The target is an HTH merR-type domain-containing protein from Bacteroidota.

Target sequence: MPYKDREIEKQYFTIGEVAAQFNVAPSLIRFWETEFEELRPRKSKKGNRLYTPQDVDIFRTIYHLVKERGYTIPGARDMLKQKGPQLKEKIDVIQSLEKIRKFMVTMKKELDAIGKAQQG

Starting binder sequence: MKKGKEKEEKIKKDIDKLFEKFKKFVKEELKNIPPDLKEKVVKIFIEFGIKNFDEVIKVLDKIIEILKEDEKQ

The predicted pose of the binder on its target:
């Protein structure tokens, strides 16, 4: 399949799109580019950053480590170098279980409210 | 007497709807979980059932904590 090396134009996200997806400022994304060598998006001829889906996955991993788990940037850097691909799978599992847990907490509140309405 | 029975039936119907929403949600989220962990999670729901929601939440918290600690290795 000769097309694979002609990548380029179709699967890119802008920095604004990535920022919106993670509800962060574009300046945070630019800062993490300087701190994480794995996050090196290509730039267009006009100088705009072009994030591939892989770049977005790398950013998502960094976001999880730093913002959700509280790693320092040096600590997150070490984790990303050592376990990058495996981290994505673990992050997905953790997030799914957290969603289930959150749903159960909400459901318990609803059940408790139903019980209190019965009691009057 | 009739009011008590009708109120009880409405409460049961509301609870049934809530559990149907929960089952659908969990079924979708379990697609993201490896089969061996999925089996353990399902086993917890079977063992504790609806009477022990707090215990299921506690066990889920422990599993999540273990997974987060394993990340740090």
């Amino acid at each position: 399949m000769p097309y694979k090396d002609r990548e380029i134009e179709k699967q890119y996200f802008t920095i604004g799109e990535v920022a919106a997806q993670f509800n962060v400022a574009p300046s945070l994304i630019r800062f993490w580019e300087t701190e994480f060598e794995e996050l090196r998006p290509r730039k267009s001829k006009k100088g705009n950053r072009l994030y591939t889906p892989q770049d977005v996955d790398i950013f998502r991993t960094i976001y999880h480590l730093v913002k959700e788990r509280g790693y320092t940037i040096p600590g997150a850097r070490d984790m990303l170098k050592q376990k990058g691909p495996q981290l994505k799978e673990k992050i997905d599992v953790i997030q799914s279980l957290e969603k289930i847990r959150k749903f159960m907490v909400t459901m318990k509140k609803e059940l408790d409210a139903i019980g209190k309405a019965q009691q009057g | 007497m009739k009011k008590g029975k009708e109120k009880e039936e409405k409460i049961k119907k509301d609870i049934d709807k809530l559990f149907e929403k929960f089952k659908k949600f969990v079924k979708e989220e379990l697609k993201n979980i490896p089969p061996d962990l999925k089996e353990k999670v399902v086993k917890i729901f079977i063992e504790f059932g609806i009477k022990n929601f707090d215990e299921v939440i506690k066990v889920l918290d422990k599993i999540i904590e273990i997974l987060k600690e394993d990340e740090k290795q």

All structures and outcomes here are computed predictions, and none has been tested experimentally.

## Round 1

How does the V41T, F53M, I63V variant stack up against the starting design?

It is predicted to bind worse. Beforehand, the binder's F53 (helix 3) rests against target M104, M107 and K108, while V41 (helix 2) and I63 (helix 3) only graze target L97. The variant has no reliable modelled placement, so its contacts cannot explain the loss.

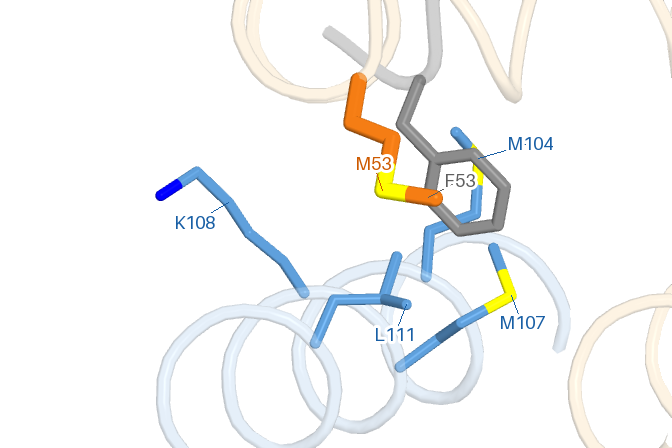
F53M beside target M104, M107, K108 and L111, with the old side chain gray, the new one orange and target residues blue. In every panel, a dashed line is a polar contact in that particular model; the text follows the consensus of the predictions, so the two can differ.

## Round 2

Do K7E, I33A and F53E improve complementarity with the target?

No, predicted binding worsens. Originally, the binder's K7 (helix 1) hydrogen-bonds to the backbone of target Q118, and loop residue I33 lies against target S96 and L97. The new arrangement is uncertain, but alanine offers less surface, and a glutamate at 53 may suit the target's methionines poorly.

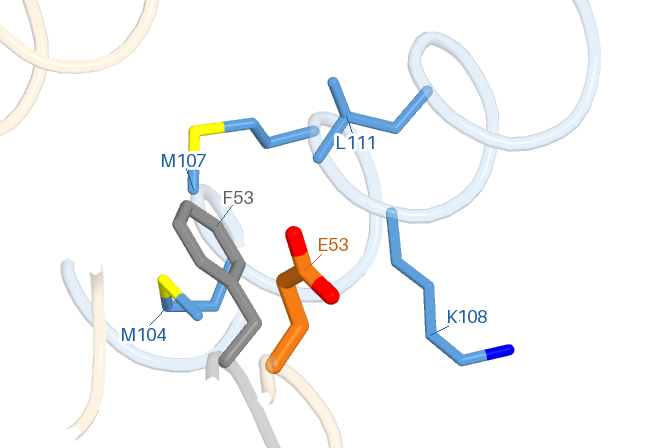
F53E near target M104, M107 and K108.

## Round 3

Does the D14L, V26L, L60G variant at least match the best design so far?

No, its predicted binding falls short. In binder helix 1, D14 skims target I114 and V26 meets target I100; in helix 3, L60 leans on target R101. No dependable complex emerges. Glycine removes a side chain and tends to weaken helices, which may contribute.

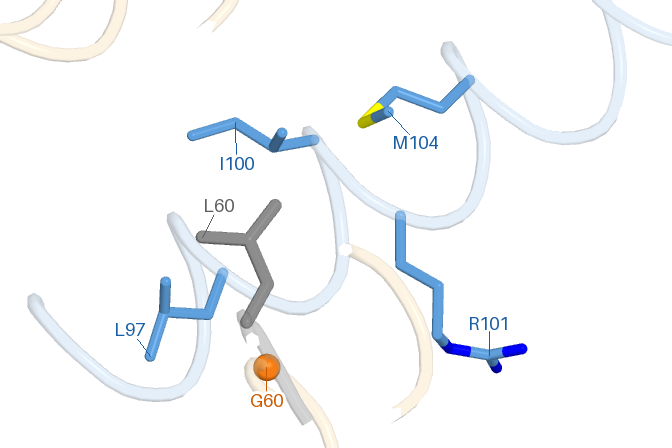
L60G near target L97, I100, R101 and M104.

## Round 4

Would you expect F53R, D61N and K72P to destabilise the complex?

Yes, it is likely destabilised, and the binder's placement becomes unclear. Asparagine cannot keep the salt bridge from D61 (helix 3) to target R101, and arginine at 53 could repel target K108. K72, in the binder's tail loop, has only faint contacts to lose. The starting design stays.

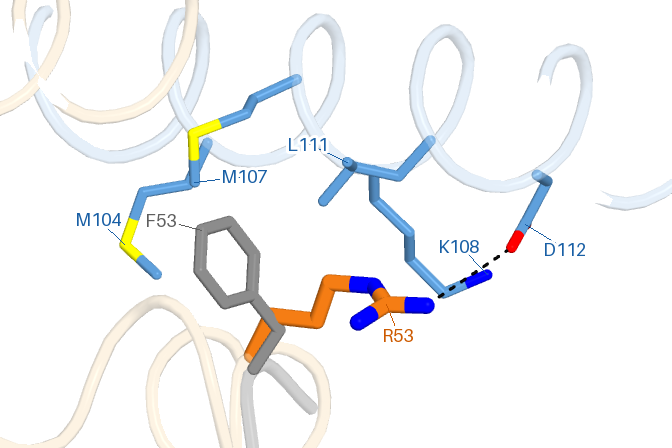
F53R near target M104, M107 and K108.

## Round 5

What is the binding outcome of L60F?

A predicted improvement, and it is carried forward. The binder's leucine contacts target R101, whereas phenylalanine reaches target L97, I100 and M104. The larger ring probably helps by covering this hydrophobic patch, and as the only mutation it earns the credit.

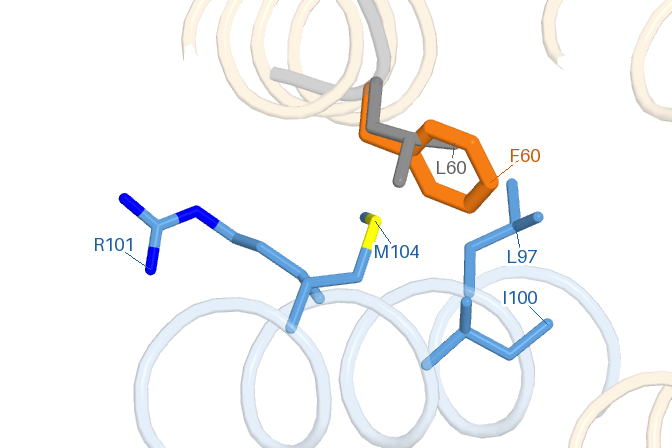
L60F among target L97, I100, R101 and M104.

## Round 6

How does the K7P, E69M variant compare with the best design so far?

Predicted binding is roughly level, so neither mutation is kept. The binder's K7 now only brushes target A117 and Q118, and proline makes no lasting contact. Binder position 69, ending helix 3, scarcely reaches target R69 with either side chain. Little seems to be at stake.

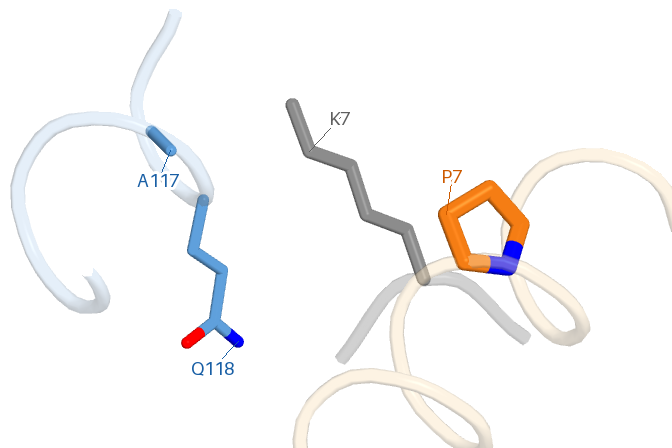
K7P near target A117 and Q118.

## Round 7

Do D14R, E71D and K72V give a better fit to the target?

Yes, predicted binding improves, and all three are kept. The binder's R14 gains contact with target I114. In its tail, D71 retains the salt bridge to target R69 but gives up target H64 and L87. Replacing K72 removes a positive charge near target R69, and valine settles against target K83, L87 and K90. Less repulsion and new packing are plausible causes, though no mutation is tested alone.

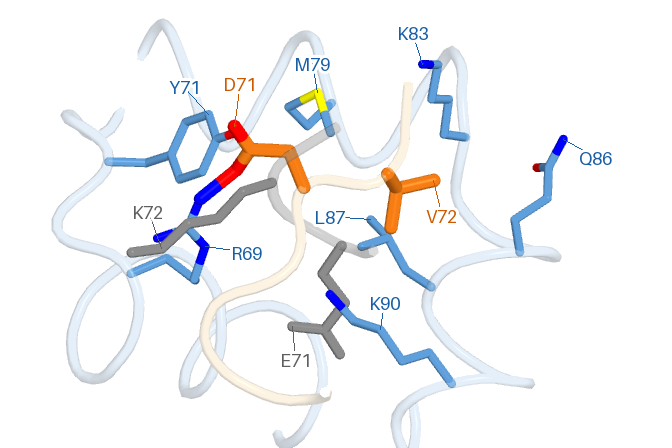
E71D and K72V near target R69, K83, L87 and K90.

## Round 8

Is the V41M, I63F, L67N variant at least as good as the best design so far?

No, its predicted binding falls far short, with no trustworthy placement. The binder's L67 (helix 3) sits against target I94, a hydrophobic partner that asparagine suits poorly. Enlarging V41 and I63, both at the fringe of target L97, might also crowd the binder's fold.

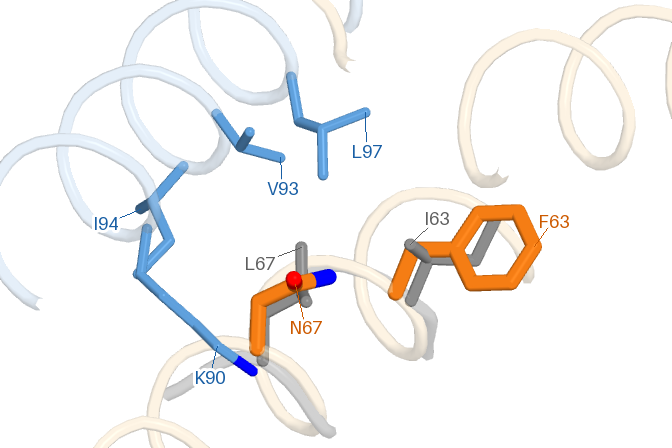
L67N and I63F near target V93, I94 and L97.

## Round 9

Should F22N, D71P and V72P make the complex less stable?

Yes, stability is predicted to drop. The binder's F22 (helix 1) spans target F103, M104 and M107, but asparagine reaches only F103. In the tail, P71 loses the salt bridge to target R69, and P72 loses the packing and the backbone hydrogen bond to target K83 that valine provides. Either region could be responsible.

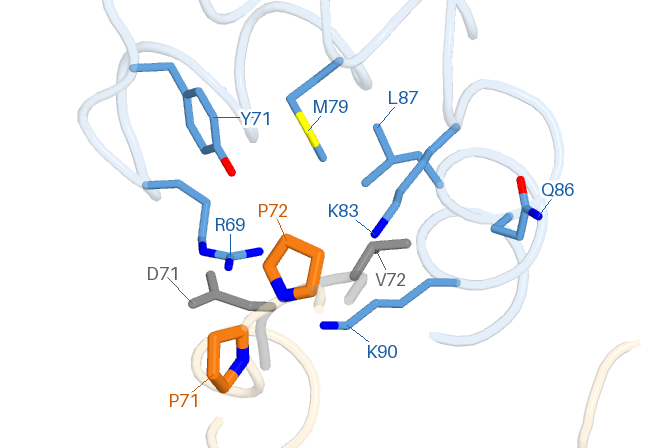
V72P and D71P near target R69, K83, L87 and K90.

## Round 10

What happens to binding with E29M, F45V and I64L?

A predicted reduction. At binder position 29 (helix 1), methionine hydrogen-bonds to target S96 only through its backbone. The smaller V45 (helix 2) shifts from target M104 to I100, while L64 (helix 3) adds target I94 to L97 and E98. Binder loop residues I33 and P34 lose contact with target L97 and V93, respectively. These mixed changes point to no single cause.

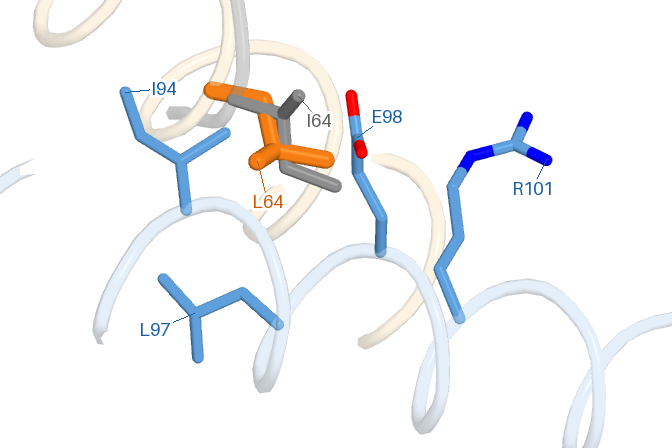
I64L near target I94, L97 and E98.

## Round 11

Where does the K7F, I15L, E29V variant stand against the best design so far?

Far behind in predicted binding, and its position on the target is unresolved. All three sites lie in binder helix 1. K7 hardly reaches the target, but I15 fits against target L111 and I114, which leucine's different branching might disturb. Valine also lacks the polar side chain that E29 offers target S96.

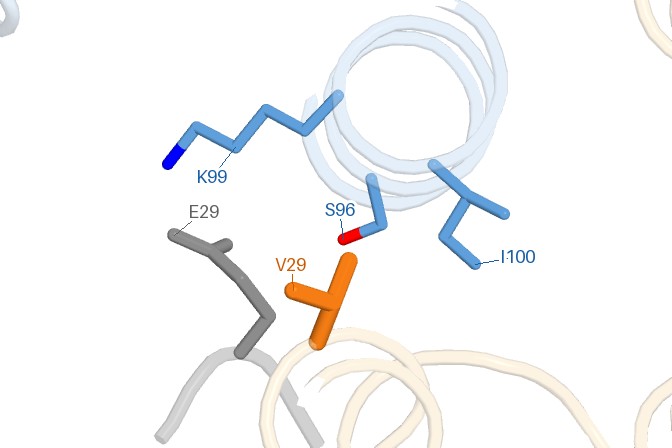
E29V near target S96, K99 and I100.

## Round 12

Do I33F and D70E improve complementarity at the interface?

Yes, modelled binding improves, and both are carried forward. The binder's F33 keeps target S96 and L97 and takes over V93 from neighbouring P34. In the tail, E70 preserves the backbone hydrogen bond to target K90. The ring's broader coverage is the more visible change, although the pair is not separated.

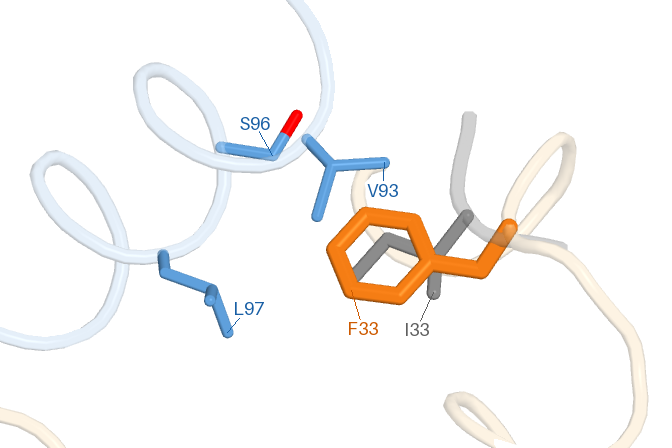
I33F beside target V93, S96 and L97.

## Round 13

Does F22N hold its own against the best design so far?

No, predicted binding falls short. The binder's F22 now covers target I100, F103, M104 and M107, while asparagine keeps only F103 and M107. This single mutation suggests that a small polar side chain cannot replace the ring on such a hydrophobic surface.

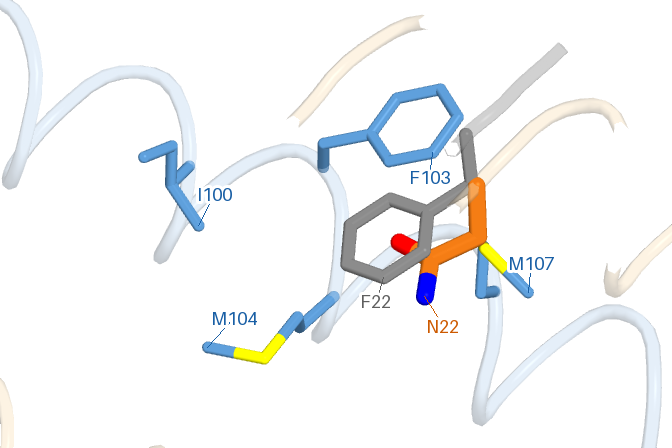
F22N among target I100, F103, M104 and M107.

## Round 14

Would you expect K68I and D71E to loosen the complex?

Yes, it is likely less stable. The binder's K68 (helix 3) forms salt bridges with target E68 and E98; isoleucine loses both and rests on target R69. Binder residue 71 moves from target R69 to M79, L87 and K90. The lost charge pairs offer a plausible explanation, but both mutations may matter.

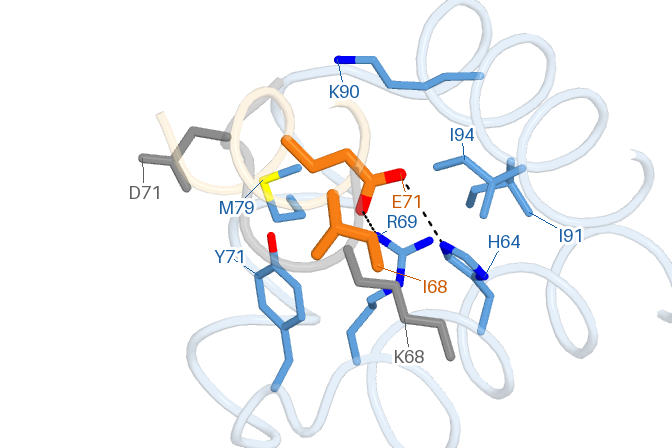
D71E and K68I near target R69, M79, K90 and I94.

## Round 15

What is the binding outcome of F53V, L67V and E69M?

A large predicted improvement, and all three helix 3 mutations are kept. The binder's V53 still meets target M104 and M107, and V67 still meets target I94. M69 lies against target R69, replacing a backbone hydrogen bond. Elsewhere, binder I63 engages target L97, and binder K68 and E70 gain backbone hydrogen bonds to target K90 and R69, respectively.

Smaller side chains may let the helix seat better, but the contacts do not fully explain the size of the gain. Position 53 evidently needs no ring, despite rounds 1, 2 and 4.

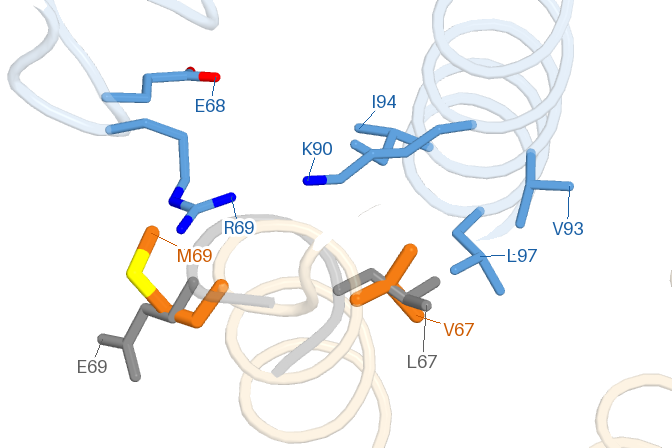
L67V and E69M near target R69, K90 and I94.

## Round 16

How does the I11Q, L30I, F60Y variant stack up against the best design so far?

It trails in predicted binding. In binder helix 1, Q11 adds target I114 to Q118, and position 30 stays marginal. Y60 hydrogen-bonds to target E98 and touches L97 and R101, but abandons I100 and M104. The hydroxyl may draw the ring off its hydrophobic patch.

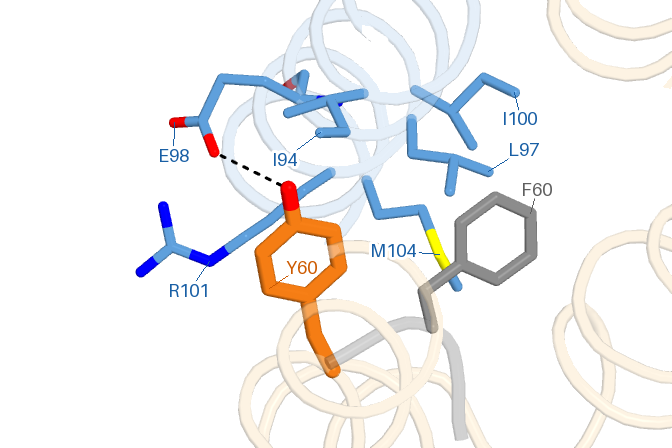
F60Y near target L97, E98, I100, R101 and M104.

## Round 17

Do K7P, E29Q and E70A make the binder more complementary to the target?

No, predicted binding is essentially unchanged, and none is kept. The binder's P7 loses only a glancing contact with target A117. Q29 preserves the hydrogen bond to target S96, and A70 preserves those to target R69 and K90, which use the binder's backbone. Neither acidic charge appears essential.

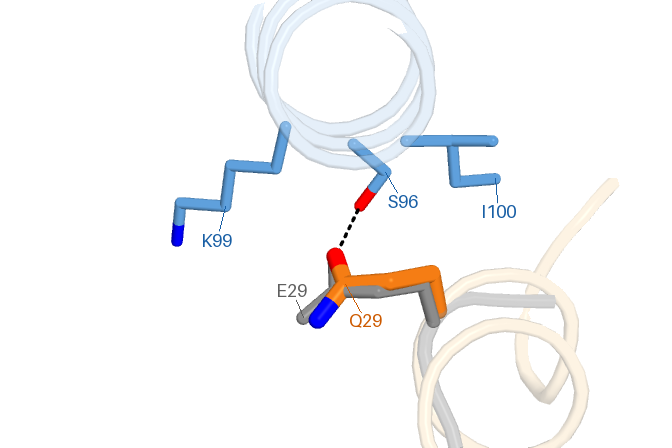
E29Q near target S96, K99 and I100.

## What the target wants

The best design comes from round 15 and is predicted to bind far better than the start. It carries D14R, I33F, F53V, L60F, L67V, E69M, D70E, E71D and K72V.

Final binder sequence: MKKGKEKEEKIKKRIDKLFEKFKKFVKEELKNFPPDLKEKVVKIFIEFGIKNVDEVIKVFDKIIEIVKMEDVQ

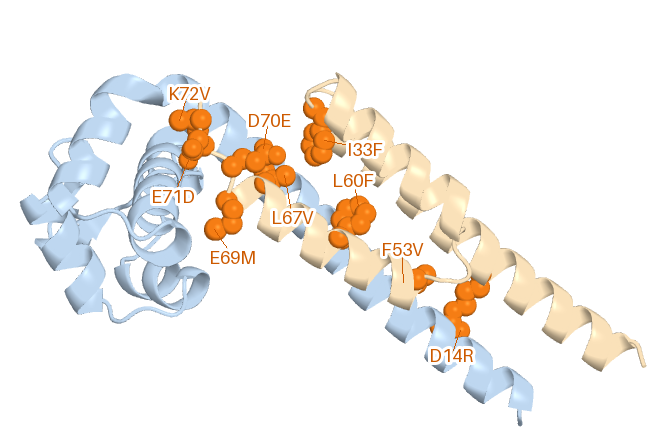
The final complex, with the target pale blue, the binder pale orange and side chains that differ from the start as orange spheres.

The predictions favor hydrophobic coverage of the target helix from V93 to I114. Phenylalanines at binder positions 22 and 60, over target I100 and M104, have the clearest support, each from a single mutation. Binder I15, L18, F19, F25 and F33 extend the coverage, while compact valines suit 53, 67 and 72, on evidence from combined mutations.

Around this core, the predictions favor a hydrogen-bonding side chain at binder position 29 for target S96, and complementary charges: binder D54, D61 and D71 against target K108, R101 and R69, and binder K68 against target E68 and E98. Positions 7 and 70 appear more tolerant.

Avoid asparagine at binder position 22. With less certainty, since they come in groups, the predictions also disfavor charge at 53, glycine or tyrosine at 60, asparagine at 67, nonpolar replacements at 29 and 68, and prolines at 71 and 72.